# Side-chain replacements in a minibinder for RNA pyrophosphohydrolase

The target was RNA pyrophosphohydrolase from Alphaproteobacteria.

Target sequence: MGPMTDKIDLPYRPCVGLMMLNAEGLVFTGRRIDTEAKAWQMPQGGIDPGEDPQSAALRELKEETGTNNVRILAQTSKPVLYDLPSELLGKVWGGRYRGQSMIWFALRFLGQDAEIDITGPHQEFSTWRWSPPAELPDHIVPFKRPVYEKVLREFSHLL

Starting binder sequence: MSIKEEVAPRYERILARGEEDSLFFFLMFVYAMLAARIGDEEAFKREFRAFLREFERRWEEARQ

Here is the predicted structure of the unmutated complex.
Amino acid sequence: MGPMTDKIDLPYRPCVGLMMLNAEGLVFTGRRIDTEAKAWQMPQGGIDPGEDPQSAALRELKEETGTNNVRILAQTSKPVLYDLPSELLGKVWGGRYRGQSMIWFALRFLGQDAEIDITGPHQEFSTWRWSPPAELPDHIVPFKRPVYEKVLREFSHLL
Amino acid sequence: MSIKEEVAPRYERILARGEEDSLFFFLMFVYAMLAARIGDEEAFKREFRAFLREFERRWEEARQ
């Protein structure tokens, strides 16, 4: 193992996050099917090799919510970085990443609630709801609170 | 009830699927659950490291 495989030199995993706003300014959130946490999370996912971030965002949105009937309003000017807790460093993603590098997109949902379908073949949410933006940091798992605070600050002009 | 007993069904499904994102969210869920239940930083991290060692041991055995 050379110096390039030292944990502090590991790259970030490229990811996108999605703040989808309805006409009333509420944000799409879901509860993950793979946890029992009572957290409400905005959709997120990895960027595939060779995929541009905007394409990844629309693909992830369609996969997780069943719709891409949106207008892109903004994206974060710099990636929002999330470092893994030291206890998980080297333990996930095959040890390849030190954390996530997240490009966040603000989206305007142009459809009706009936268009949302979280029951697709790769279902990640057990249930969903529209959430007031101000409540998001208090309802996300604590380790994601700083990310959500940064995203809300970045997109405050849209709230 | 022990953390292992509470999460055992998810643990088995994650092992069966081998999906990297499921592993990440599972481990972060356990980390957050220990932090919430124990509160004391040194104590919950000690418990998480103990859980992680047991999880890794079982994962290695399952692959052999």

All structures and outcomes here are model predictions, untested by experiment.

## Trial 1: Leu27 to Ile

Leu27, in the binder's second helix, rested against target Leu88. The predicted verdict on isoleucine was greatly reduced binding, so the starting design remained the incumbent, the best so far and the basis for the next trial.

No reliable bound structure emerged. Isoleucine branches closer to the backbone than leucine and may have fitted poorly despite being equally hydrophobic.

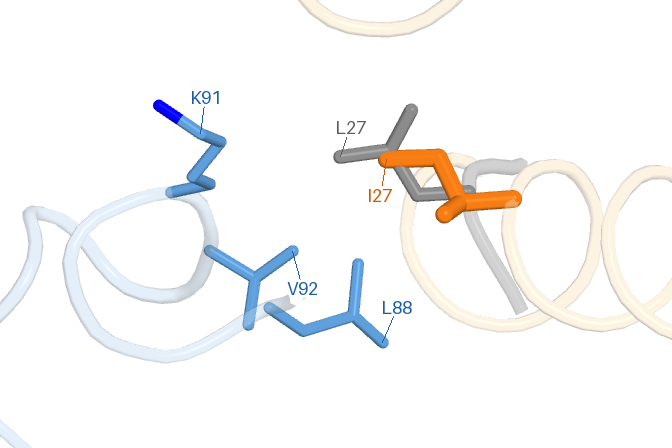
Binder Leu27 to Ile beside target Leu88, Lys91 and Val92, with the old side chain gray, the new one orange and target residues blue. The close-ups each come from a single predicted structure, whose polar contacts are dashed; the text follows the consensus of the predictions, so the two can differ.

## Trial 2: Glu20 to Phe and Phe25 to Tyr

In helix 2, binder Glu20 touched target Trp93 and formed a salt bridge with target Arg96, while binder Phe25 met target Arg32. The variant was dropped, being predicted to bind far worse.

It could not be placed confidently on the target. Losing the salt bridge may have mattered, but this trial did not separate the replacements.

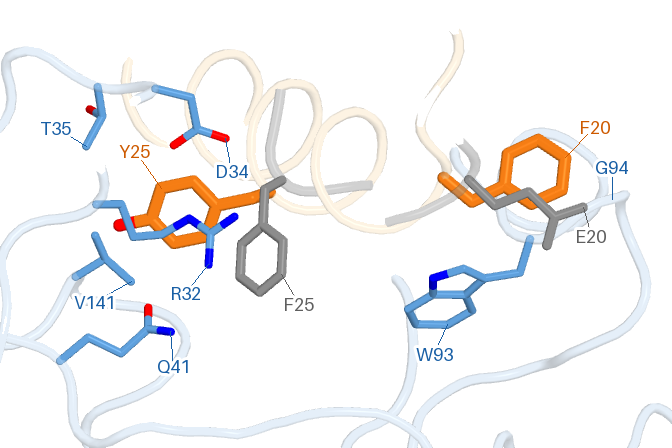
Glu20 to Phe and Phe25 to Tyr, with target Arg32, Gln41 and Trp93.

## Trial 3: Lys45 to Arg

Binder Lys45, in helix 3, lay against target Glu87. With arginine, predicted affinity showed no real departure from the incumbent, which stayed.

Arg45 formed a salt bridge with that glutamate. Lysine already offered a positive charge there, which probably left little to gain.

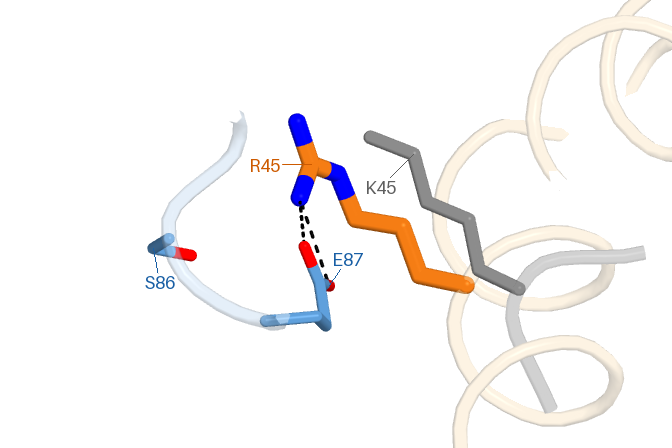
Lys45 to Arg near target Ser86 and Glu87.

## Trial 4: Arg10 to His

Binder Arg10, in helix 1, lay along target loop residues Asp34, Thr35 and Glu36, pairing its charge with the last. Modelled affinity was merely retained with histidine, so arginine stayed.

His10 touched the same residues and hydrogen-bonded to target Glu36 and the backbone of target Ile33, perhaps offsetting the lost salt bridge.

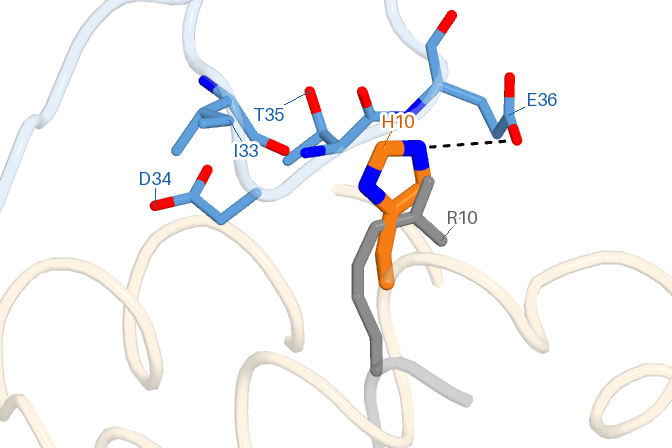
Arg10 to His beside target Ile33 through Glu36.

## Trial 5: Phe48 to Tyr

Binder Phe48, in helix 3, covered target Glu87 and Leu88. Tyrosine seemed to leave predicted affinity where it was and was not adopted.

The ring kept both contacts, suggesting that the added hydroxyl was tolerated but contributed little. Nearby, binder Leu52 shifted from target Lys91 to target Glu87 and Leu88.

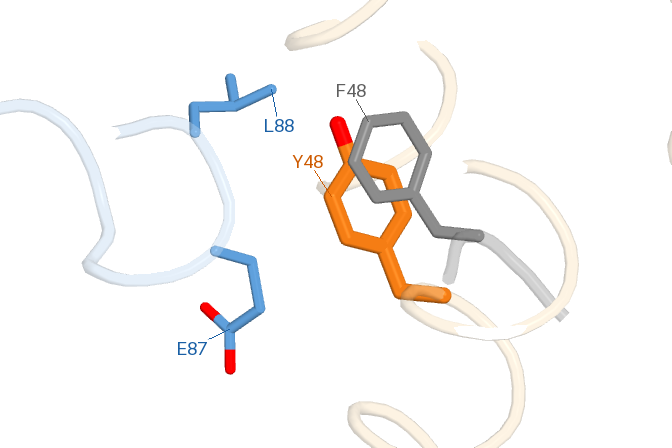
Phe48 to Tyr with target Glu87 and Leu88.

## Trial 6: Asp21 to Tyr and Phe24 to Tyr

In helix 2, binder Asp21 made a salt bridge with target Arg13, and binder Phe24 sat among target Tyr82, Leu84, Val92 and Trp93. Computed against the incumbent, the pair was strongly negative for binding and was rejected.

The prediction gave no dependable complex. Removing a charge pair or pushing a hydroxyl into a hydrophobic pocket could each have been costly.

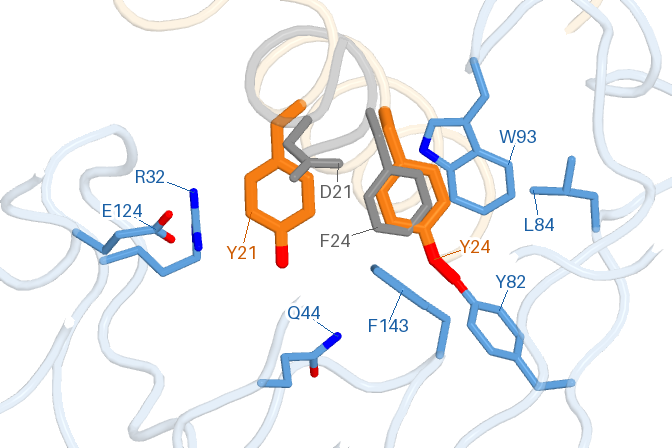
Asp21 to Tyr and Phe24 to Tyr, with target Tyr82, Leu84, Trp93 and Phe143.

## Trial 7: Ala32 to Asp

Binder Ala32, in helix 2, only grazed target Phe143. The verdict on aspartate was improved predicted binding, making this the new incumbent.

Asp32 lay against target Pro142 and Phe143 and hydrogen-bonded to the latter's backbone. Those residues begin a helix, where free backbone NH groups welcome a carboxylate, which plausibly explained the gain.

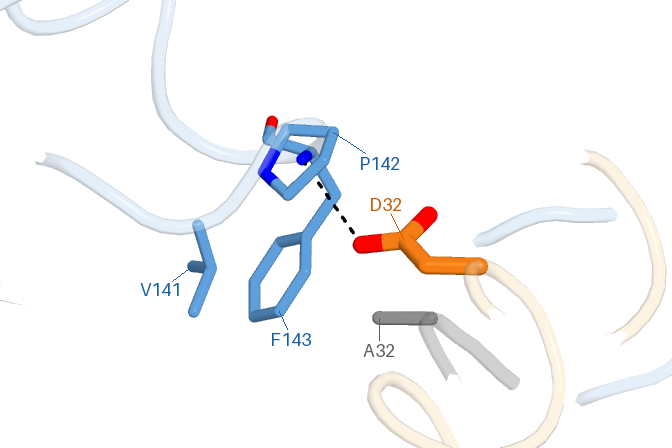
Ala32 to Asp beside target Val141, Pro142 and Phe143.

## Trial 8: Ile14 to Val and Phe29 to Asp

Binder Ile14, in helix 1, had no persistent target contact, while binder Phe29, in helix 2, touched target Glu36 and Ala37. The variant was a keeper, predicted to bind better, and both replacements were carried forward.

Val14 likewise lacked a steady partner, but Asp29 hydrogen-bonded to target Thr35. A small polar group may have suited this polar loop better than a ring, although neither replacement was tried alone.

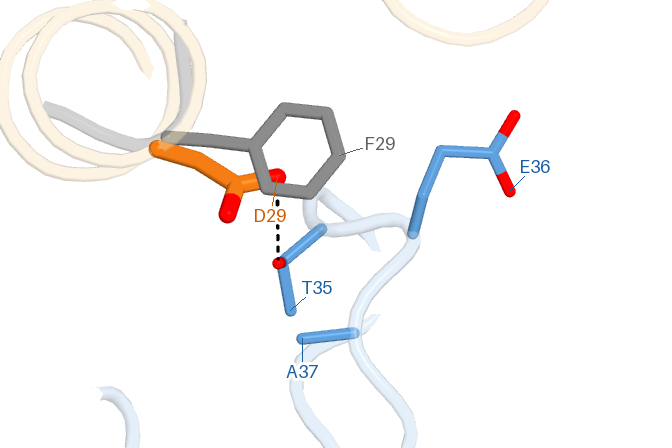
Phe29 to Asp near target Thr35, Glu36 and Ala37.

## Trial 9: Met28 to Tyr

Binder Met28, in helix 2, nestled among target Pro85, Leu88 and Phe143. With tyrosine, predicted affinity declined steeply from the incumbent, so methionine stayed.

Tyr28 reached the same residues, but binder Asp32 lost its packing and hydrogen bond with target Phe143. The rigid ring probably displaced its surroundings where flexible methionine had fitted. A new salt bridge from binder Arg17 to target Asp34 did not compensate.

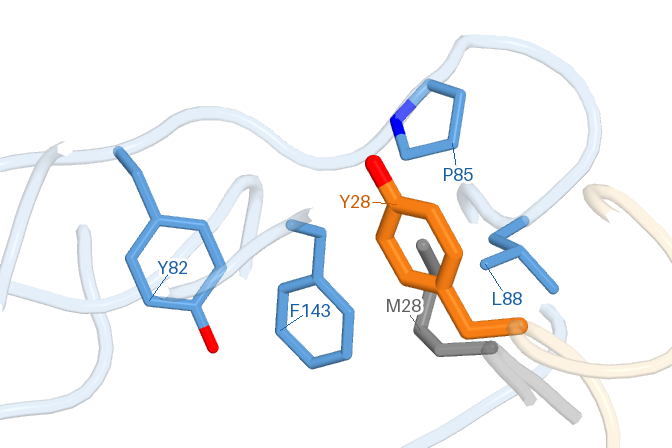
Met28 to Tyr among target Tyr82, Pro85, Leu88 and Phe143.

## Trial 10: Ser22 to Gly

Binder Ser22, in helix 2, touched and hydrogen-bonded to target Asp34. With glycine, computed affinity held at about the incumbent's level, and serine stayed.

Gly22 only brushed target Arg32 and Asp34. The lost hydrogen bond was apparently worth little, as is common where water can substitute.

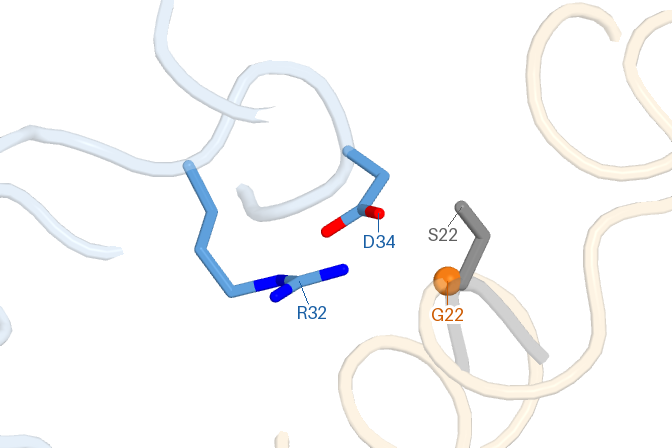
Ser22 to Gly beside target Arg32 and Asp34.

## Trial 11: Leu23 to Lys

Binder Leu23, in helix 2, leaned on target Val92. Lysine appeared to leave predicted affinity higher, and it joined the incumbent.

Lys23 preserved that contact and added a hydrogen bond to the backbone of target Lys91. Its hydrocarbon stem probably stood in for leucine while its amine reached a loop carbonyl.

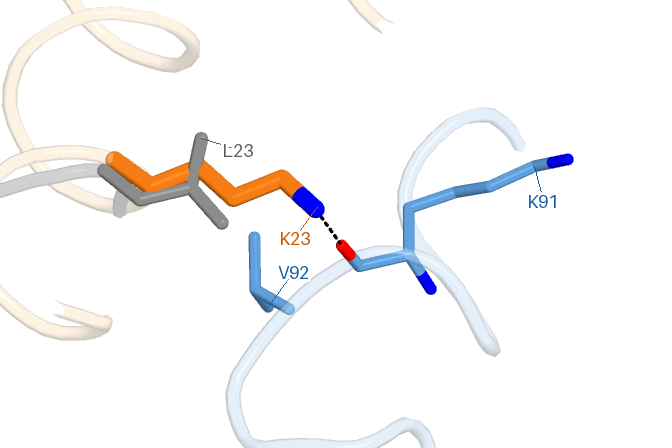
Leu23 to Lys with target Lys91 and Val92.

## Trial 12: Arg13 to Lys and Met28 to Phe

The binder's own Arg13, in helix 1, skimmed target Ile33, while binder Met28 contacted target Pro85, Leu88 and Phe143. The computed outcome was strongly negative for binding, and the incumbent stood.

Lys13 remained marginal. Phe28 added contact with target Tyr82, while binder Phe24 lost target Lys144. As in trial 9, a ring at position 28 was the likely problem, though it was not isolated here.

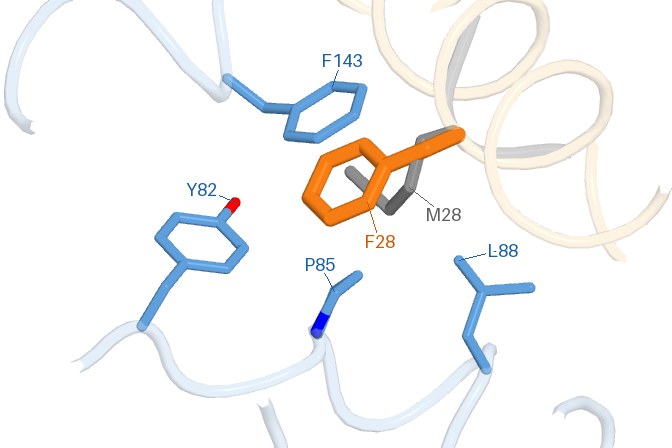
Met28 to Phe among target Tyr82, Pro85, Leu88 and Phe143.

## Trial 13: Phe25 to His and Phe48 to Trp

Binder Phe25 now touched target Arg32, Gln41, Gln44, Phe143 and Lys144, and binder Phe48 covered target Glu87 and Leu88. The predicted verdict was reduced binding, and neither replacement was kept.

His25 traded much of that packing for hydrogen bonds to target Arg32 and Lys144. Trp48 kept its partners, but binder Lys45 lost its salt bridge to target Glu87, possibly through crowding. Either replacement could have been responsible.

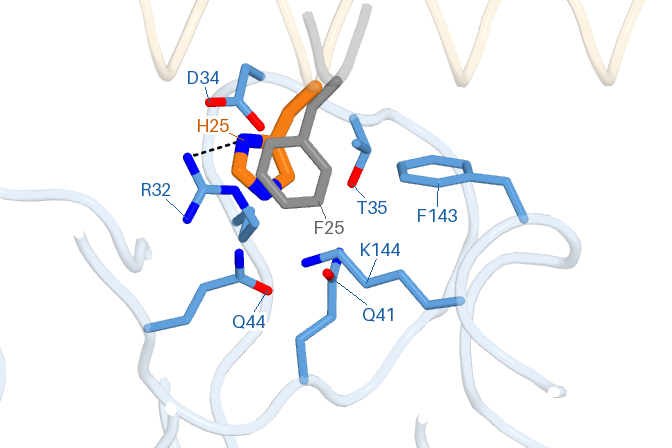
Phe25 to His near target Arg32, Asp34 and Lys144.

## Trial 14: Phe25 to Trp and Asp32 to Met

Binder Phe25 lay in the same site around target Arg32, while binder Asp32 hydrogen-bonded to the backbone of target Phe143. This variant was dropped for worse predicted binding.

Trp25 retained the old ring's partners. Met32 touched target Pro142 and Phe143 but lacked the backbone hydrogen bond. That loss was a plausible cause, although tryptophan's bulk could also have contributed.

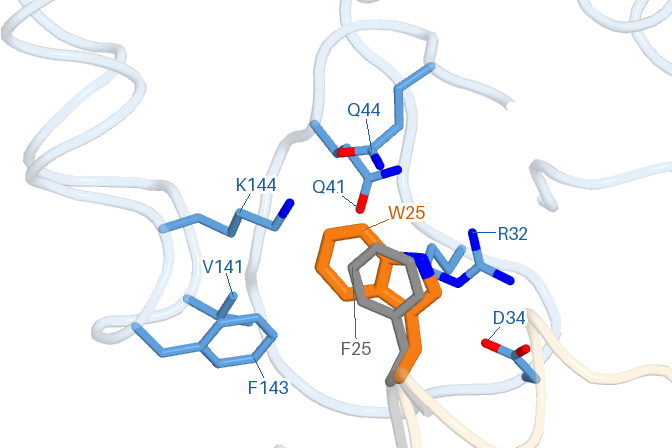
Phe25 to Trp among target Arg32, Gln41, Gln44, Phe143 and Lys144.

## Trial 15: Phe25 to Tyr

Binder Phe25, whose neighbors included target Arg32, Gln41 and Gln44, was now replaced alone. Predicted affinity hardly departed from the incumbent, which stayed.

Tyr25 hydrogen-bonded to both glutamines but gave up some packing, apparently an even trade. This cast suspicion on Glu20 to Phe in trial 2, although the surrounding binder had since changed.

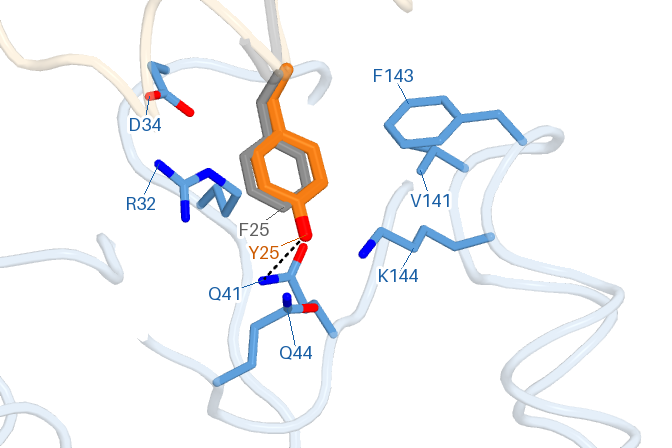
Phe25 to Tyr with target Arg32, Gln41, Gln44 and Phe143.

## Trial 16: Arg10 to Gln and Phe25 to Ser

Binder Arg10 ran along target Asp34 through Glu36, and binder Phe25 spanned the site between target Arg32 and Phe143. Expected affinity was roughly retained, and the pair was not adopted.

Gln10 kept the loop contacts and hydrogen-bonded to the backbone of target Asp34. Ser25 lost the ring's packing but hydrogen-bonded to target Arg32. Either the ring was dispensable or the polar gains balanced its loss.

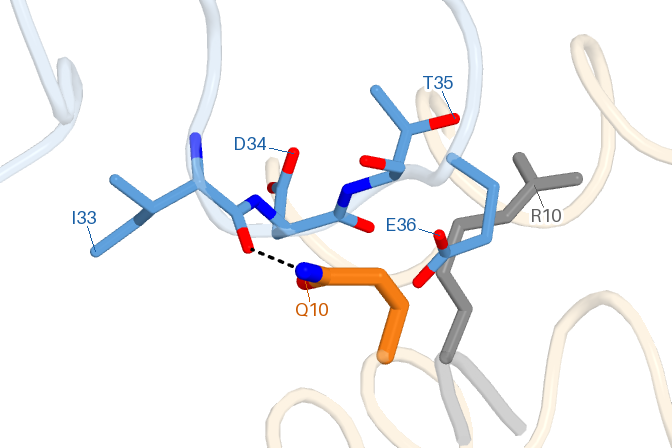
Arg10 to Gln beside target Ile33 through Glu36.

## Trial 17: Met28 to Phe and Tyr31 to Trp

Binder Met28 and Tyr31, a turn apart in helix 2, both met target Pro85, and the methionine also reached target Leu88 and Phe143. The pair seemed to leave predicted affinity far lower and was discarded.

Phe28 kept those partners and Trp31 added target Glu87, but binder Phe24 lost target Gln100 and Lys144. Extra bulk may have shifted the helix, consistent with the other rings tried at position 28.

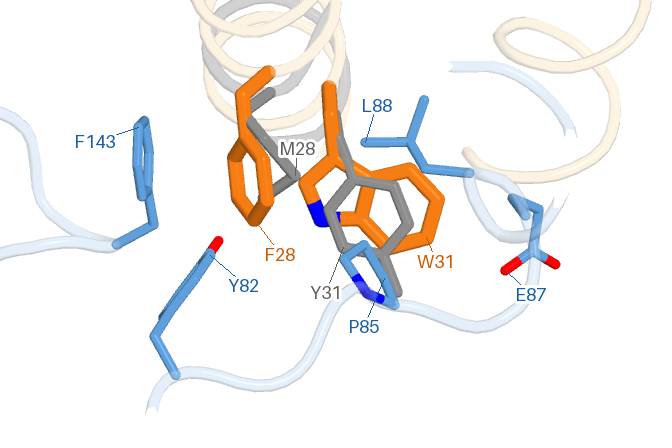
Met28 to Phe and Tyr31 to Trp, with target Pro85, Glu87, Leu88 and Phe143.

## Trial 18: Asp21 to Gly and Phe48 to Trp

Binder Asp21 paired with target Arg13 and hydrogen-bonded to target Trp93, while binder Phe48 rested on target Glu87 and Leu88. Computed against the incumbent, the outcome was sharply negative for binding, and neither replacement survived.

No trustworthy bound arrangement resulted. Trp48 had accompanied a smaller decline in trial 13, so losing the aspartate, or loosening the helix with glycine, was the likelier main cause.

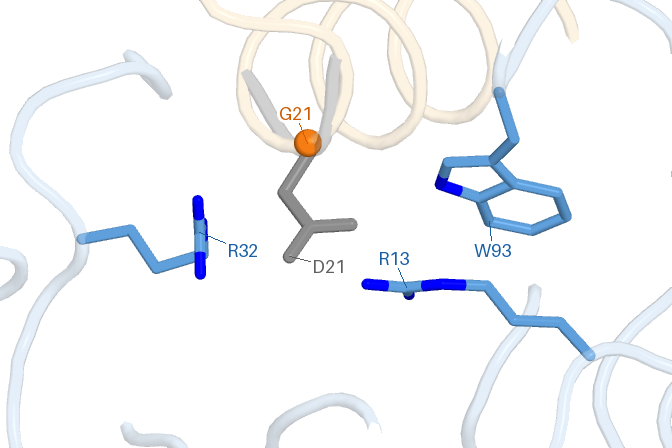
Asp21 to Gly, overlaid on the earlier design's pose, with target Arg13, Arg32 and Trp93.

## Trial 19: Lys4 to Ala and Arg10 to Ala

In helix 1, binder Lys4 made no lasting target contact, while binder Arg10 lay along target Asp34 through Glu36. The predicted verdict was improved binding, and both replacements entered the incumbent.

Ala4 stayed off the interface. Ala10 touched target Thr35 and Glu36 and made a backbone hydrogen bond with the latter. Binder Pro9 and Val14 gained contact with target Glu36 and Asp34, respectively. A shorter side chain may have let the helix settle closer, though helix stabilization by either alanine was also possible.

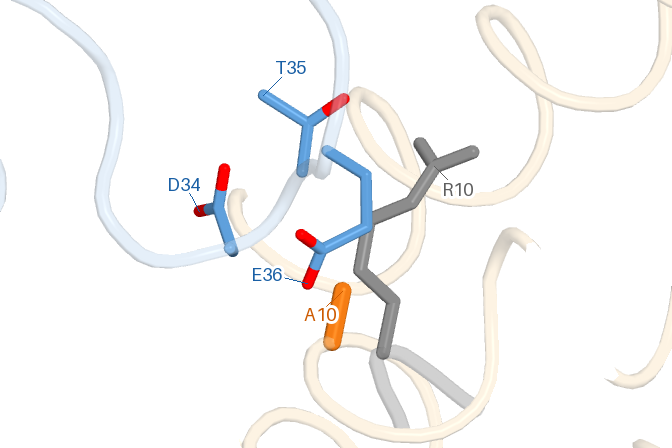
Arg10 to Ala beside target Asp34, Thr35 and Glu36.

## The final design

The trial 19 variant was the overall best, predicted to bind far better than the start. It carried Lys4 to Ala, Arg10 to Ala, Ile14 to Val, Leu23 to Lys, Phe29 to Asp and Ala32 to Asp.

Final binder sequence: MSIAEEVAPAYERVLARGEEDSKFFFLMDVYDMLAARIGDEEAFKREFRAFLREFERRWEEARQ

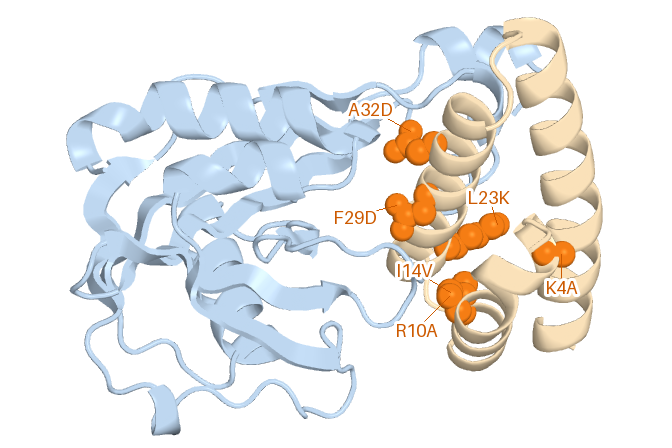
The final complex, with the target pale blue, the binder pale orange and side chains differing from the start as orange spheres.

## What this target wants from a binder

The predictions favored a closely fitted hydrophobic center on binder helix 2: Phe24 among target Tyr82, Leu84, Val92 and Trp93, leucine at 27 against target Leu88, and flexible methionine at 28 between target Pro85 and Phe143. On helix 3, lysine or arginine at 45 and phenylalanine or tyrosine at 48 served about equally near target Glu87.

Around that center, they favored polar groups with specific partners: binder Asp21 for target Arg13, and binder Lys23 and Asp32 for the backbones of target Lys91 and Phe143. Beside the target's Thr35 loop, they favored binder Ala10 and Asp29, each tried only in a pair. Binder positions 22 and 25 appeared more forgiving.

They argued against isoleucine at binder position 27 and aromatic rings at 28. Paired trials also cautioned against replacing binder Glu20, Asp21, Phe24 or Asp32, or placing tryptophan at 48.